User: The target is a PqqD family protein from Bacillota: MYDFTKPKQKTLPVKLKNGKVIVLLPPNGYVLEAISEMQSSDETEAVKNIYSVFQQLLNQNKNGFKISRNDVFSYDVEEIQDFIANEYMDFVLSIQKDPN

The starting nanobody, numbered sequentially along its chain, is: EVQLVESGGGLVQAGGSLRLSCAASGFTFSHYAMGWYRQAPGKQRVVVASIRDDGSTKYSNSVKGRFTISRDNAKNTVYLQMNSLKPEDTAVYYCAKVAQIPYGDSTVYFYYWGQGTQVTVSS

Modelled complex:
């Protein structure tokens, strides 16, 4: 039985290039949908989609910050890729293995 | 920094064999599924073989019985043994770090790709 009364216990604090610290929540359906869309696209669309995935995962935060397209376009594709593939995916998978 | 470095590609005659290797670094290798994917000219990248963190494997129908995926968690390396190669196997082969994220009745996949290695099978 799924228990909606259990709190989301894991977060990921991130310091943005503008100096703001945001606290990320686990991916929701919108973030997961964006990841799926990125995986189905060609090379040109994959670059655009990685920025969309990054913007959406940053907007899943407990602080209430709204992260604009301009906020994420200041990042290099490589640094976004490294963050998503390592730090963010480790966070996501830690939720699956240890929900507390 | 996540790095996936493929090697072992090349030119081979039909019926021959190649062994691809993918050296991984920058992440906890044993926690992730790994895969080999390929992209023929003008076609989409498609799965060839995958291996989960628990060692279980899956193969596309076109390579079953001919290709074998394996992993060595001590060496952070995934392999693809390719036997009985056909001209249709000609492609760029990519190693992938794969995160499998359950979502409802399905799974969302996240891939991090290597640079690829060319395999060319001449008739």
């Amino acid at each position: 039985m799924y228990d909606f009364t259990k709190p989301k216990q894991k977060t990921l604090p991130v310091k943005l290039k503008n100096g703001k610290v945001i606290v990320l929540l686990p991916p929701n359906g919108y973030v997961l949908e964006a990841i799926s869309e990125m995986q189905s696209s060609d090379e040109t669309e994959a670059v655009k989609n990685i920025y969309s995935v990054f913007q959406q995962l940053l907007n899943q935060n407990k602080n209430g910050f709204k992260i604009s397209r301009n906020d994420v376009f200041s990042y290099d594709v490589e640094e976004i890729q490294d963050f998503i593939a390592n730090e963010y995916m480790d966070f996501v998978l830690s939720i699956q293995k240890d929900p507390n | 920094e996540v790095q996936l470095v493929e090697s072992g590609g090349g030119l081979v005659q039909a019926g021959g064999s190649l062994r691809l290797s993918c050296a991984a670094s920058g992440f906890t290798f044993s926690h992730y599924a790994m895969g080999w994917y390929r992209q023929a000219p003008g076609k989409q990248r498609v799965v060839v073989a995958s291996i989960r963190d628990d060692g279980s494997t899956k193969y596309s129908n076109s390579v079953k019985g001919r290709f074998t995926i394996s992993r060595d968690n001590a060496k952070n390396t995934v392999y693809l043994q390719m036997n009985s190669l056909k001209p249709e196997d000609t492609a760029v082969y990519y190693c992938a770090k794969v995160a499998q994220i359950p979502y409802g009745d399905s799974t969302v996949y996240f891939y991090y790709w290597g640079q690829g290695t060319q395999v060319t099978v001449s008739s």

Reply: All structures and binding changes here are computational predictions, not experimental observations.

User: What does swapping binder Tyr111 to His do?

Reply: Tyr111, in CDR3, rests against target Gln39 and hydrogen-bonds to it through the backbone. The swap is predicted to be neutral, so the start remains the running best. Histidine keeps the backbone bond and trades the packing for another hydrogen bond, apparently an even exchange.

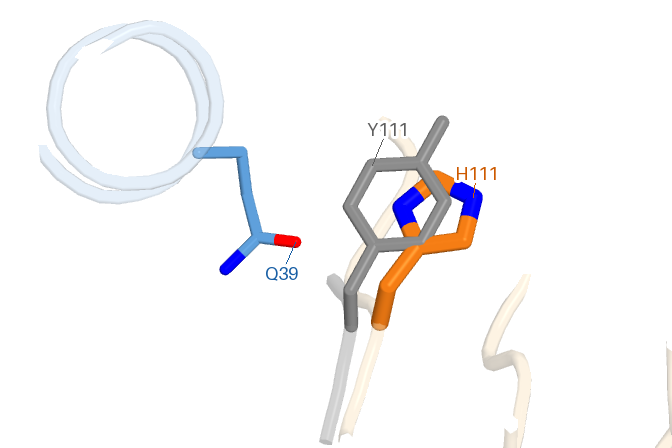
Tyr111 to His beside target Gln39, with the old side chain gray, the new one orange and target residues blue. In every panel, a dashed line is a polar contact in that particular model; a bond that most other predictions lack is treated as absent in the text.

User: And Tyr32 to Val, in CDR1?

Reply: Tyr32 lies against target Met89 and Leu93 and hydrogen-bonds to Asp90. This variant falls far behind in the prediction. It has no reliable pose, but valine probably lacks both the reach and the hydroxyl that this helix calls for.

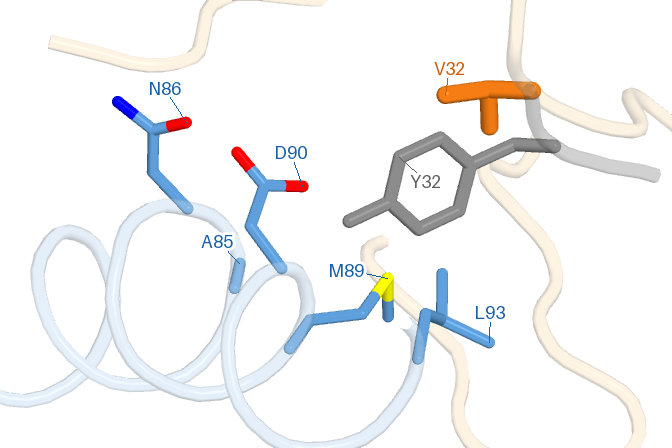
Tyr32 to Val near target Met89, Asp90 and Leu93.

User: What about Ala99 to Tyr with Val108 to Tyr?

Reply: Both are in CDR3, where Ala99 touches target Met89 and Leu93, and Val108 touches target Leu32. The pair is predicted to bind worse. Either new ring might crowd the interface, but the model cannot place the binder with confidence.

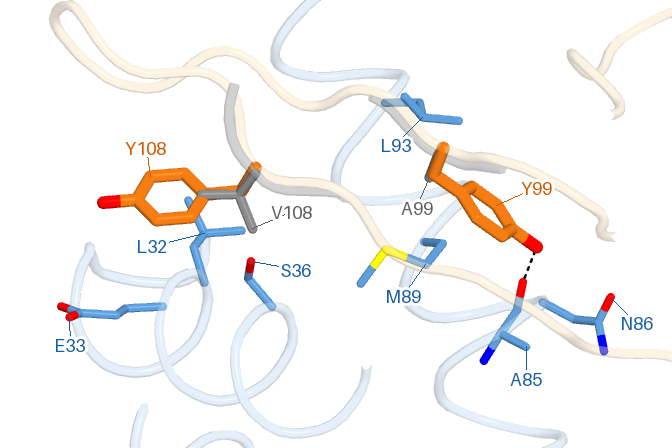
Ala99 to Tyr and Val108 to Tyr near target Leu32, Met89 and Leu93.

User: Ala99 to Ser with Ile101 to Thr?

Reply: Ala99 shares target Met89 with binder Ile101, which also meets target Leu32 and Val92. These swaps are expected to hurt badly. No dependable structure emerges, though two small polar side chains plausibly suit this hydrophobic patch poorly.

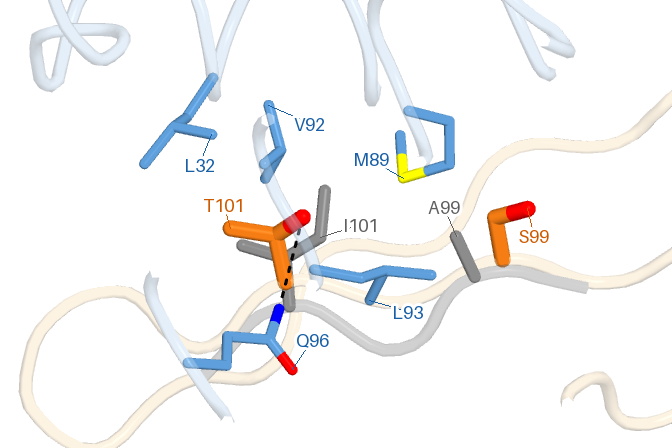
Ala99 to Ser and Ile101 to Thr near target Leu32, Met89, Val92 and Leu93.

User: How does Tyr112 to Ala fare?

Reply: Tyr112, at the end of CDR3, leans on target Gln81 and Ala85. The variant greatly underperforms in silico. Its placement is uncertain, but a methyl group presumably cannot cover the surface that the ring does.

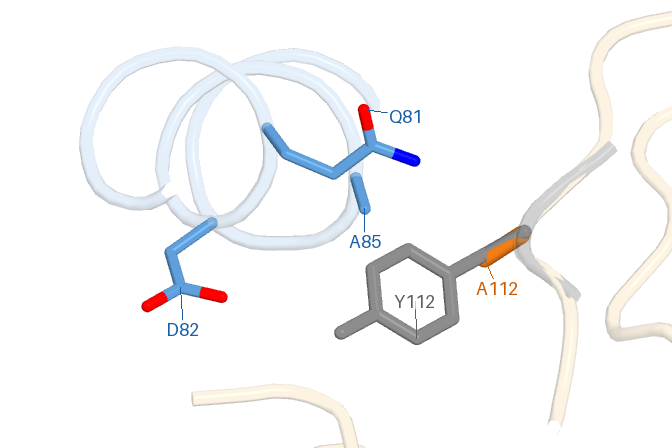
Tyr112 to Ala, laid onto the earlier design's pose, near target Gln81, Asp82 and Ala85.

User: And Val108 to Tyr alone?

Reply: Val108 contacts only target Leu32. This variant comes out ahead in the prediction and becomes the running best. Tyrosine keeps that contact and extends to target Glu33, probably covering more of the helix. That points to Ala99 to Tyr as the liability in the earlier pair.

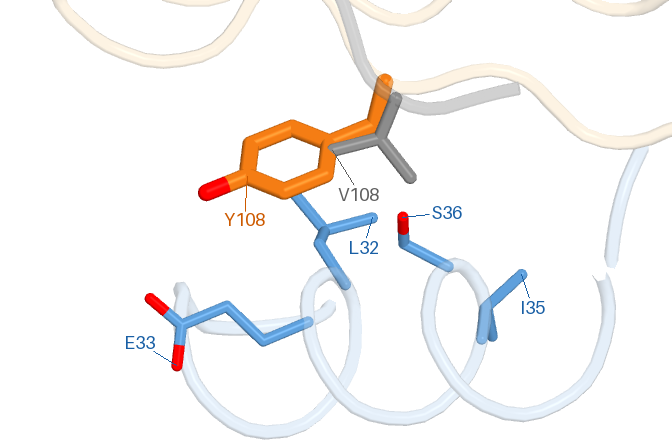
Val108 to Tyr near target Leu32 and Glu33.

User: With Tyr108 kept, what about Ala99 to Tyr, Pro102 to Tyr and Tyr103 to Asp?

Reply: Ala99 now touches target Leu93, and Pro102 target Gln96. Tyr103 covers target Asn28, Gly29 and Leu32, hydrogen-bonding to the Gly29 backbone. The combination is predicted to be strongly deleterious, and its pose is unresolved. Tyr99 is already suspect, and replacing the ring at 103 with a short acid may add to the cost.

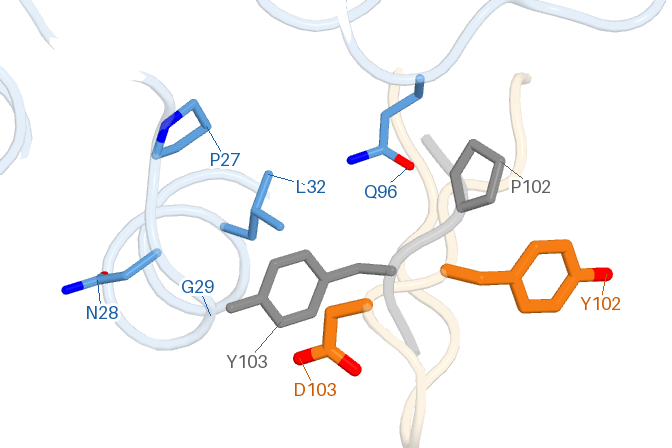
Pro102 to Tyr and Tyr103 to Asp near target Asn28, Gly29, Leu32 and Gln96.

User: Pro102 to Arg with Tyr108 to Leu?

Reply: Pro102 sits against target Gln96, and Tyr108 against target Leu32 and Glu33. This pair underperforms in silico. Arg102 makes a backbone hydrogen bond to Gln96, while Leu108 keeps only Leu32, and binder Phe110 loses target Ile84. Giving up tyrosine's reach is a plausible cause, though arginine may contribute.

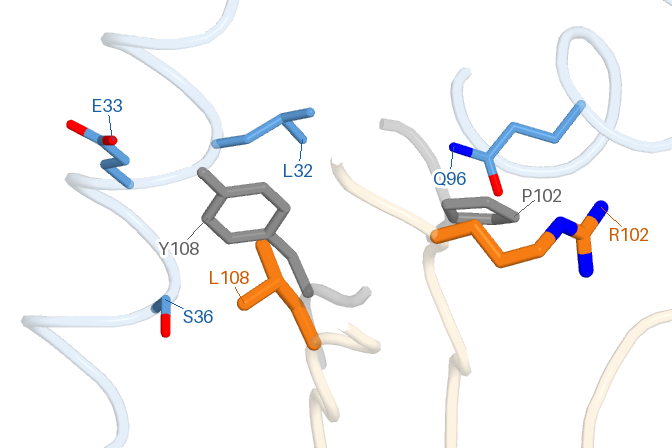
Pro102 to Arg and Tyr108 to Leu near target Leu32, Glu33 and Gln96.

User: What of Phe27 to His, Tyr32 to Leu and Tyr111 to His?

Reply: Phe27 in CDR1 grazes target Asn86, Tyr32 engages target Met89, Asp90 and Leu93, and Tyr111 has its backbone bond to target Gln39. Predicted binding is far worse, with no trustworthy contacts to read. Since His111 alone is neutral and Val32 alone is costly, losing Tyr32 is the likeliest cause.

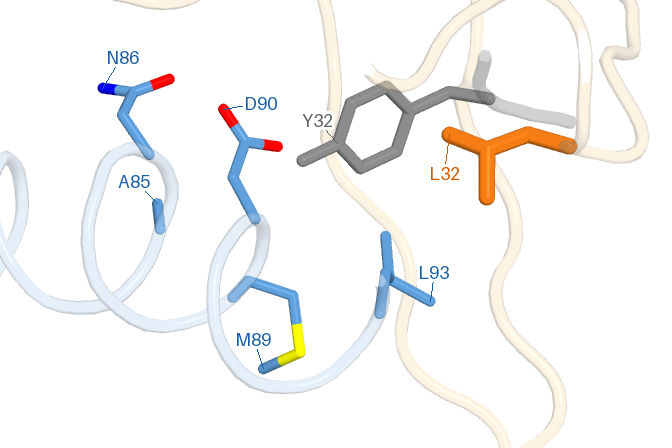
Tyr32 to Leu near target Met89, Asp90 and Leu93.

User: Tyr103 to Pro, Tyr111 to Glu and Tyr112 to Phe?

Reply: Tyr103 covers target Asn28, Gly29 and Leu32, Tyr111 bonds to target Gln39, and Tyr112 touches target Ala85. Together the swaps are expected to hurt severely. The binding geometry is unclear. Proline removes a well-placed ring and may distort CDR3, but its effect cannot be separated from the others.

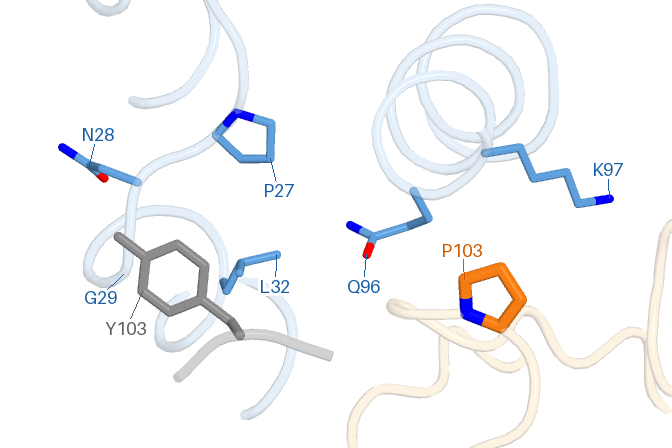
Tyr103 to Pro, laid onto the earlier design's pose, near target Asn28, Gly29 and Leu32.

User: How about His31 to Leu, Pro102 to Asp and Phe110 to Tyr?

Reply: His31 in CDR1 just brushes target Lys97, and Pro102 meets target Gln96. Phe110 nestles among target Ile35, Gln39, Ile84, Ala85 and Met89. The variant outperforms the running best in silico, and all three swaps carry forward.

Leu31 now lies against target Asp90, Leu93 and Lys97, Asp102 makes a backbone hydrogen bond to target Gln96, and Tyr110 keeps the same neighbors. Binder Thr28 also gains hydrogen bonds to target Asp90. Closer CDR1 packing may explain the gain, although no swap is isolated.

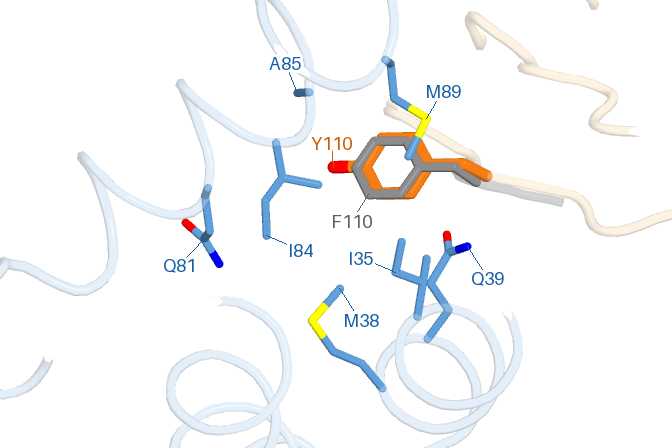
Phe110 to Tyr among target Ile35, Gln39, Ile84, Ala85 and Met89.

User: Phe27 to Lys with Tyr111 to Arg?

Reply: Phe27 skims target Asn86 and Asp90, while Tyr111 bonds to target Gln39. The prediction is essentially level, so neither swap is kept. Lys27 scarcely reaches target Glu87 and some CDR1 contacts drop away, but Arg111 preserves the backbone bond. Neither side chain seems central.

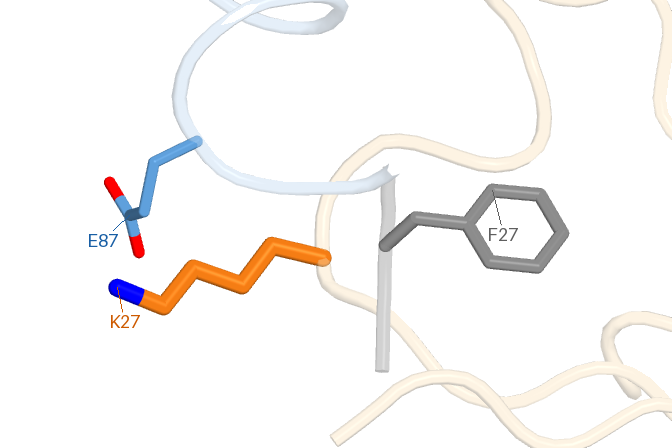
Phe27 to Lys near target Glu87, with the old binder laid onto the new pose.

User: And Asp102 to Ser?

Reply: Asp102 holds target Gln96 through a backbone hydrogen bond. The swap is predicted to be neutral, and aspartate stays. Serine makes the same bond, suggesting that the negative charge matters little here.

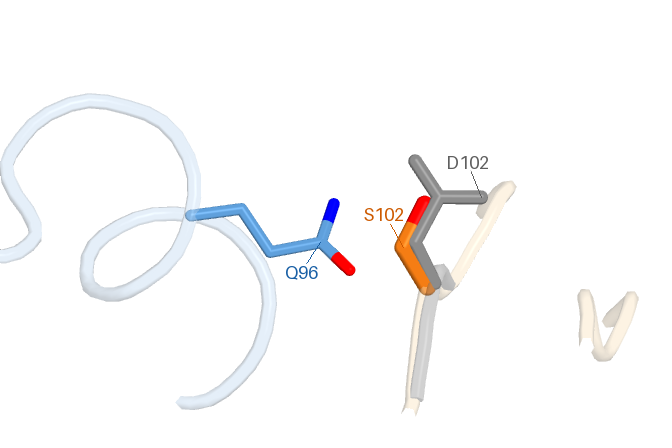
Asp102 to Ser beside target Gln96.

User: What about Gly26 to Ile with Gln100 to Glu?

Reply: Both make backbone hydrogen bonds, Gly26 in CDR1 to target Asn86 and Gln100 in CDR3 to target Gln96. The pair is predicted to bind better and becomes the running best.

Ile26 replaces its bond with packing against target Asn86, which gains a hydrogen bond from framework Gln3 and loses contact with binder Val2. Glu100 keeps its backbone bond. The rearrangement around Asn86 may be responsible, but the added charge could matter too.

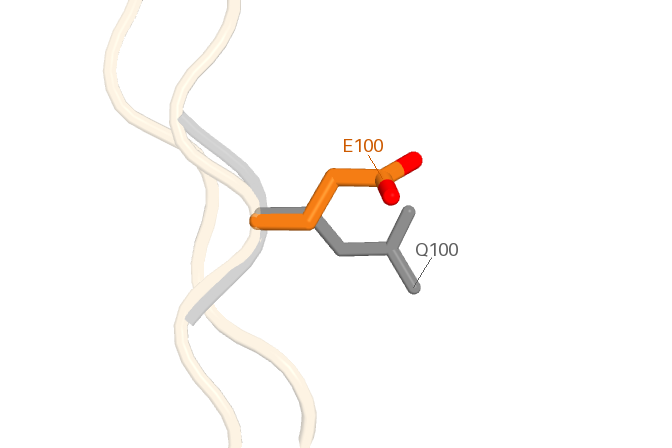
Gln100 to Glu, with no target residue close enough to be drawn.

User: Thr28 to Lys?

Reply: Thr28 hydrogen-bonds to target Asp90 through both backbone and side chain. Predicted binding is about the same, so threonine stays. Lysine retains the backbone bond and rests against Asp90 without a salt bridge, perhaps just making up for the lost hydroxyl.

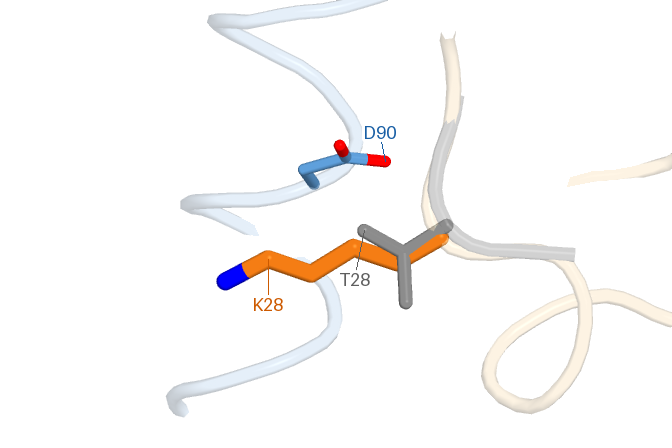
Thr28 to Lys beside target Asp90.

User: How do Ala99 to Met and Tyr110 to Met fare?

Reply: Ala99 touches target Leu93, while Tyr110 spans target Ile35, Gln39, Ile84, Ala85 and Met89. The variant comes out behind in the prediction. Met99 adds target Met89, Val92 and Gln96, but Met110 keeps only Ile35 and Met89, and CDR1 loses contacts with target Asn86 and Asp90. A flexible chain may fill the ring's site poorly, or bulk at 99 may shift the binder.

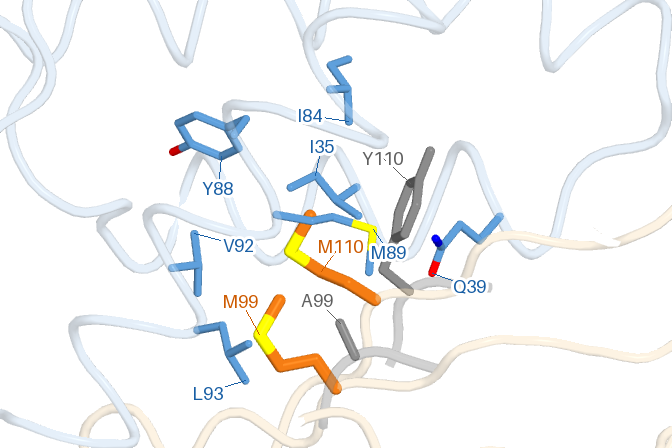
Ala99 to Met and Tyr110 to Met near target Ile35, Met89, Val92 and Leu93.

User: Tyr103 to Ala, Tyr108 to Ile and Tyr112 to Asn?

Reply: Tyr103 covers target Asn28, Gly29 and Leu32, Tyr108 meets target Leu32 and Glu33, and Tyr112 rests on target Ala85. This set is predicted to be highly deleterious. No convincing complex results, probably because removing three rings strips away much of CDR3's contact surface.

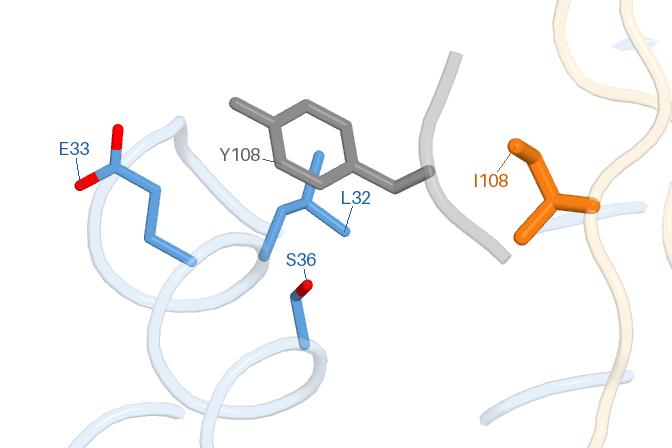
Tyr108 to Ile, laid onto the earlier design's pose, near target Leu32, Glu33 and Ser36.

User: Leu31 to Val with Glu100 to Arg?

Reply: Leu31 contacts target Asp90, Leu93 and Lys97, and Glu100 has its backbone bond to target Gln96. The pair is expected to hurt. Arg100 keeps that bond, while the shorter Val31 loses Asp90. Reduced packing, the reversed charge or both could account for it.

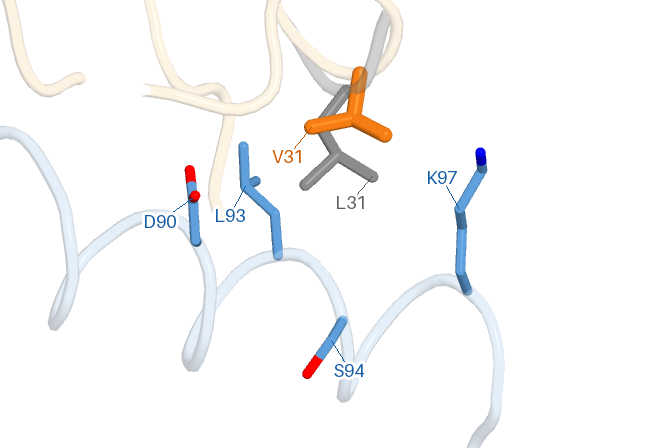
Leu31 to Val near target Asp90, Leu93 and Lys97.

User: And Leu31 to Thr, binder Lys97 to Glu and Asp102 to Thr?

Reply: Leu31 sits against target Asp90, Leu93 and Lys97. The binder's own Lys97, in CDR3, hydrogen-bonds to the backbone of target Ala85, and Asp102 contacts target Gln96. The variant underperforms by a wide margin in silico and cannot be positioned reliably. Glutamate cannot donate lysine's hydrogen bond and threonine lacks leucine's reach, so both may contribute.

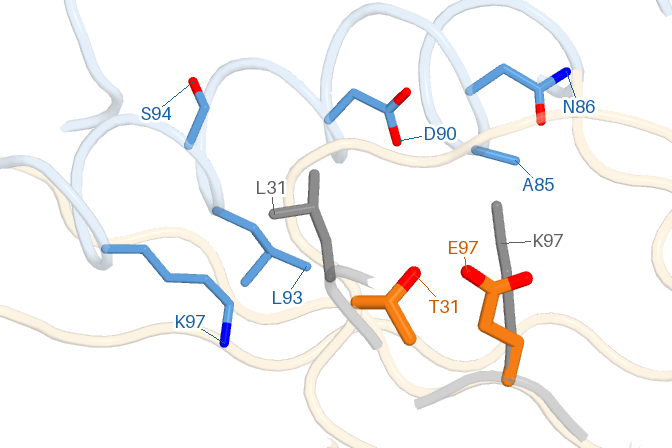
Leu31 to Thr and binder Lys97 to Glu, laid onto the earlier design's pose, near target Ala85, Asp90 and Leu93.

User: Which design is best overall?

Reply: It combines Gly26 to Ile, His31 to Leu, Gln100 to Glu, Pro102 to Asp, Val108 to Tyr and Phe110 to Tyr. It is predicted to bind far better than the start, with moderate confidence in the modelled interface.

Its sequence is: EVQLVESGGGLVQAGGSLRLSCAASIFTFSLYAMGWYRQAPGKQRVVVASIRDDGSTKYSNSVKGRFTISRDNAKNTVYLQMNSLKPEDTAVYYCAKVAEIDYGDSTYYYYYWGQGTQVTVSS

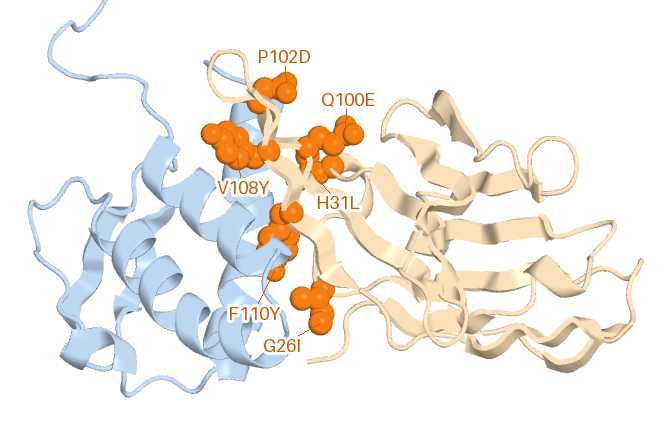
The final complex, with the target pale blue, the binder pale orange and side chains that differ from the start as orange spheres.

User: What does this target want from a binder?

Reply: The predictions favor an aromatic CDR3 spread over the target's helices: Tyr103 and Tyr108 around target Leu32, a ring at 110 between target Ile35 and Met89, and Tyr112 on target Ala85. In CDR1 they favor Tyr32, which combines packing on target Met89 and Leu93 with hydrogen bonding to Asp90. Single swaps directly support Tyr32, Tyr108 and Tyr112. Evidence for the rest comes from combinations, which also point to hydrophobic Ile26, Leu31 and Ile101, a small Ala99 and a hydrogen-bond donor at binder position 97.

Binder positions 28, 102 and 111 make backbone bonds and tolerate the single swaps tried. The predictions argue against trading the contact rings for smaller or nonaromatic side chains and, less certainly, against bulk at 99, polar residues at 99 and 101, or reversed charges at binder positions 97 and 100.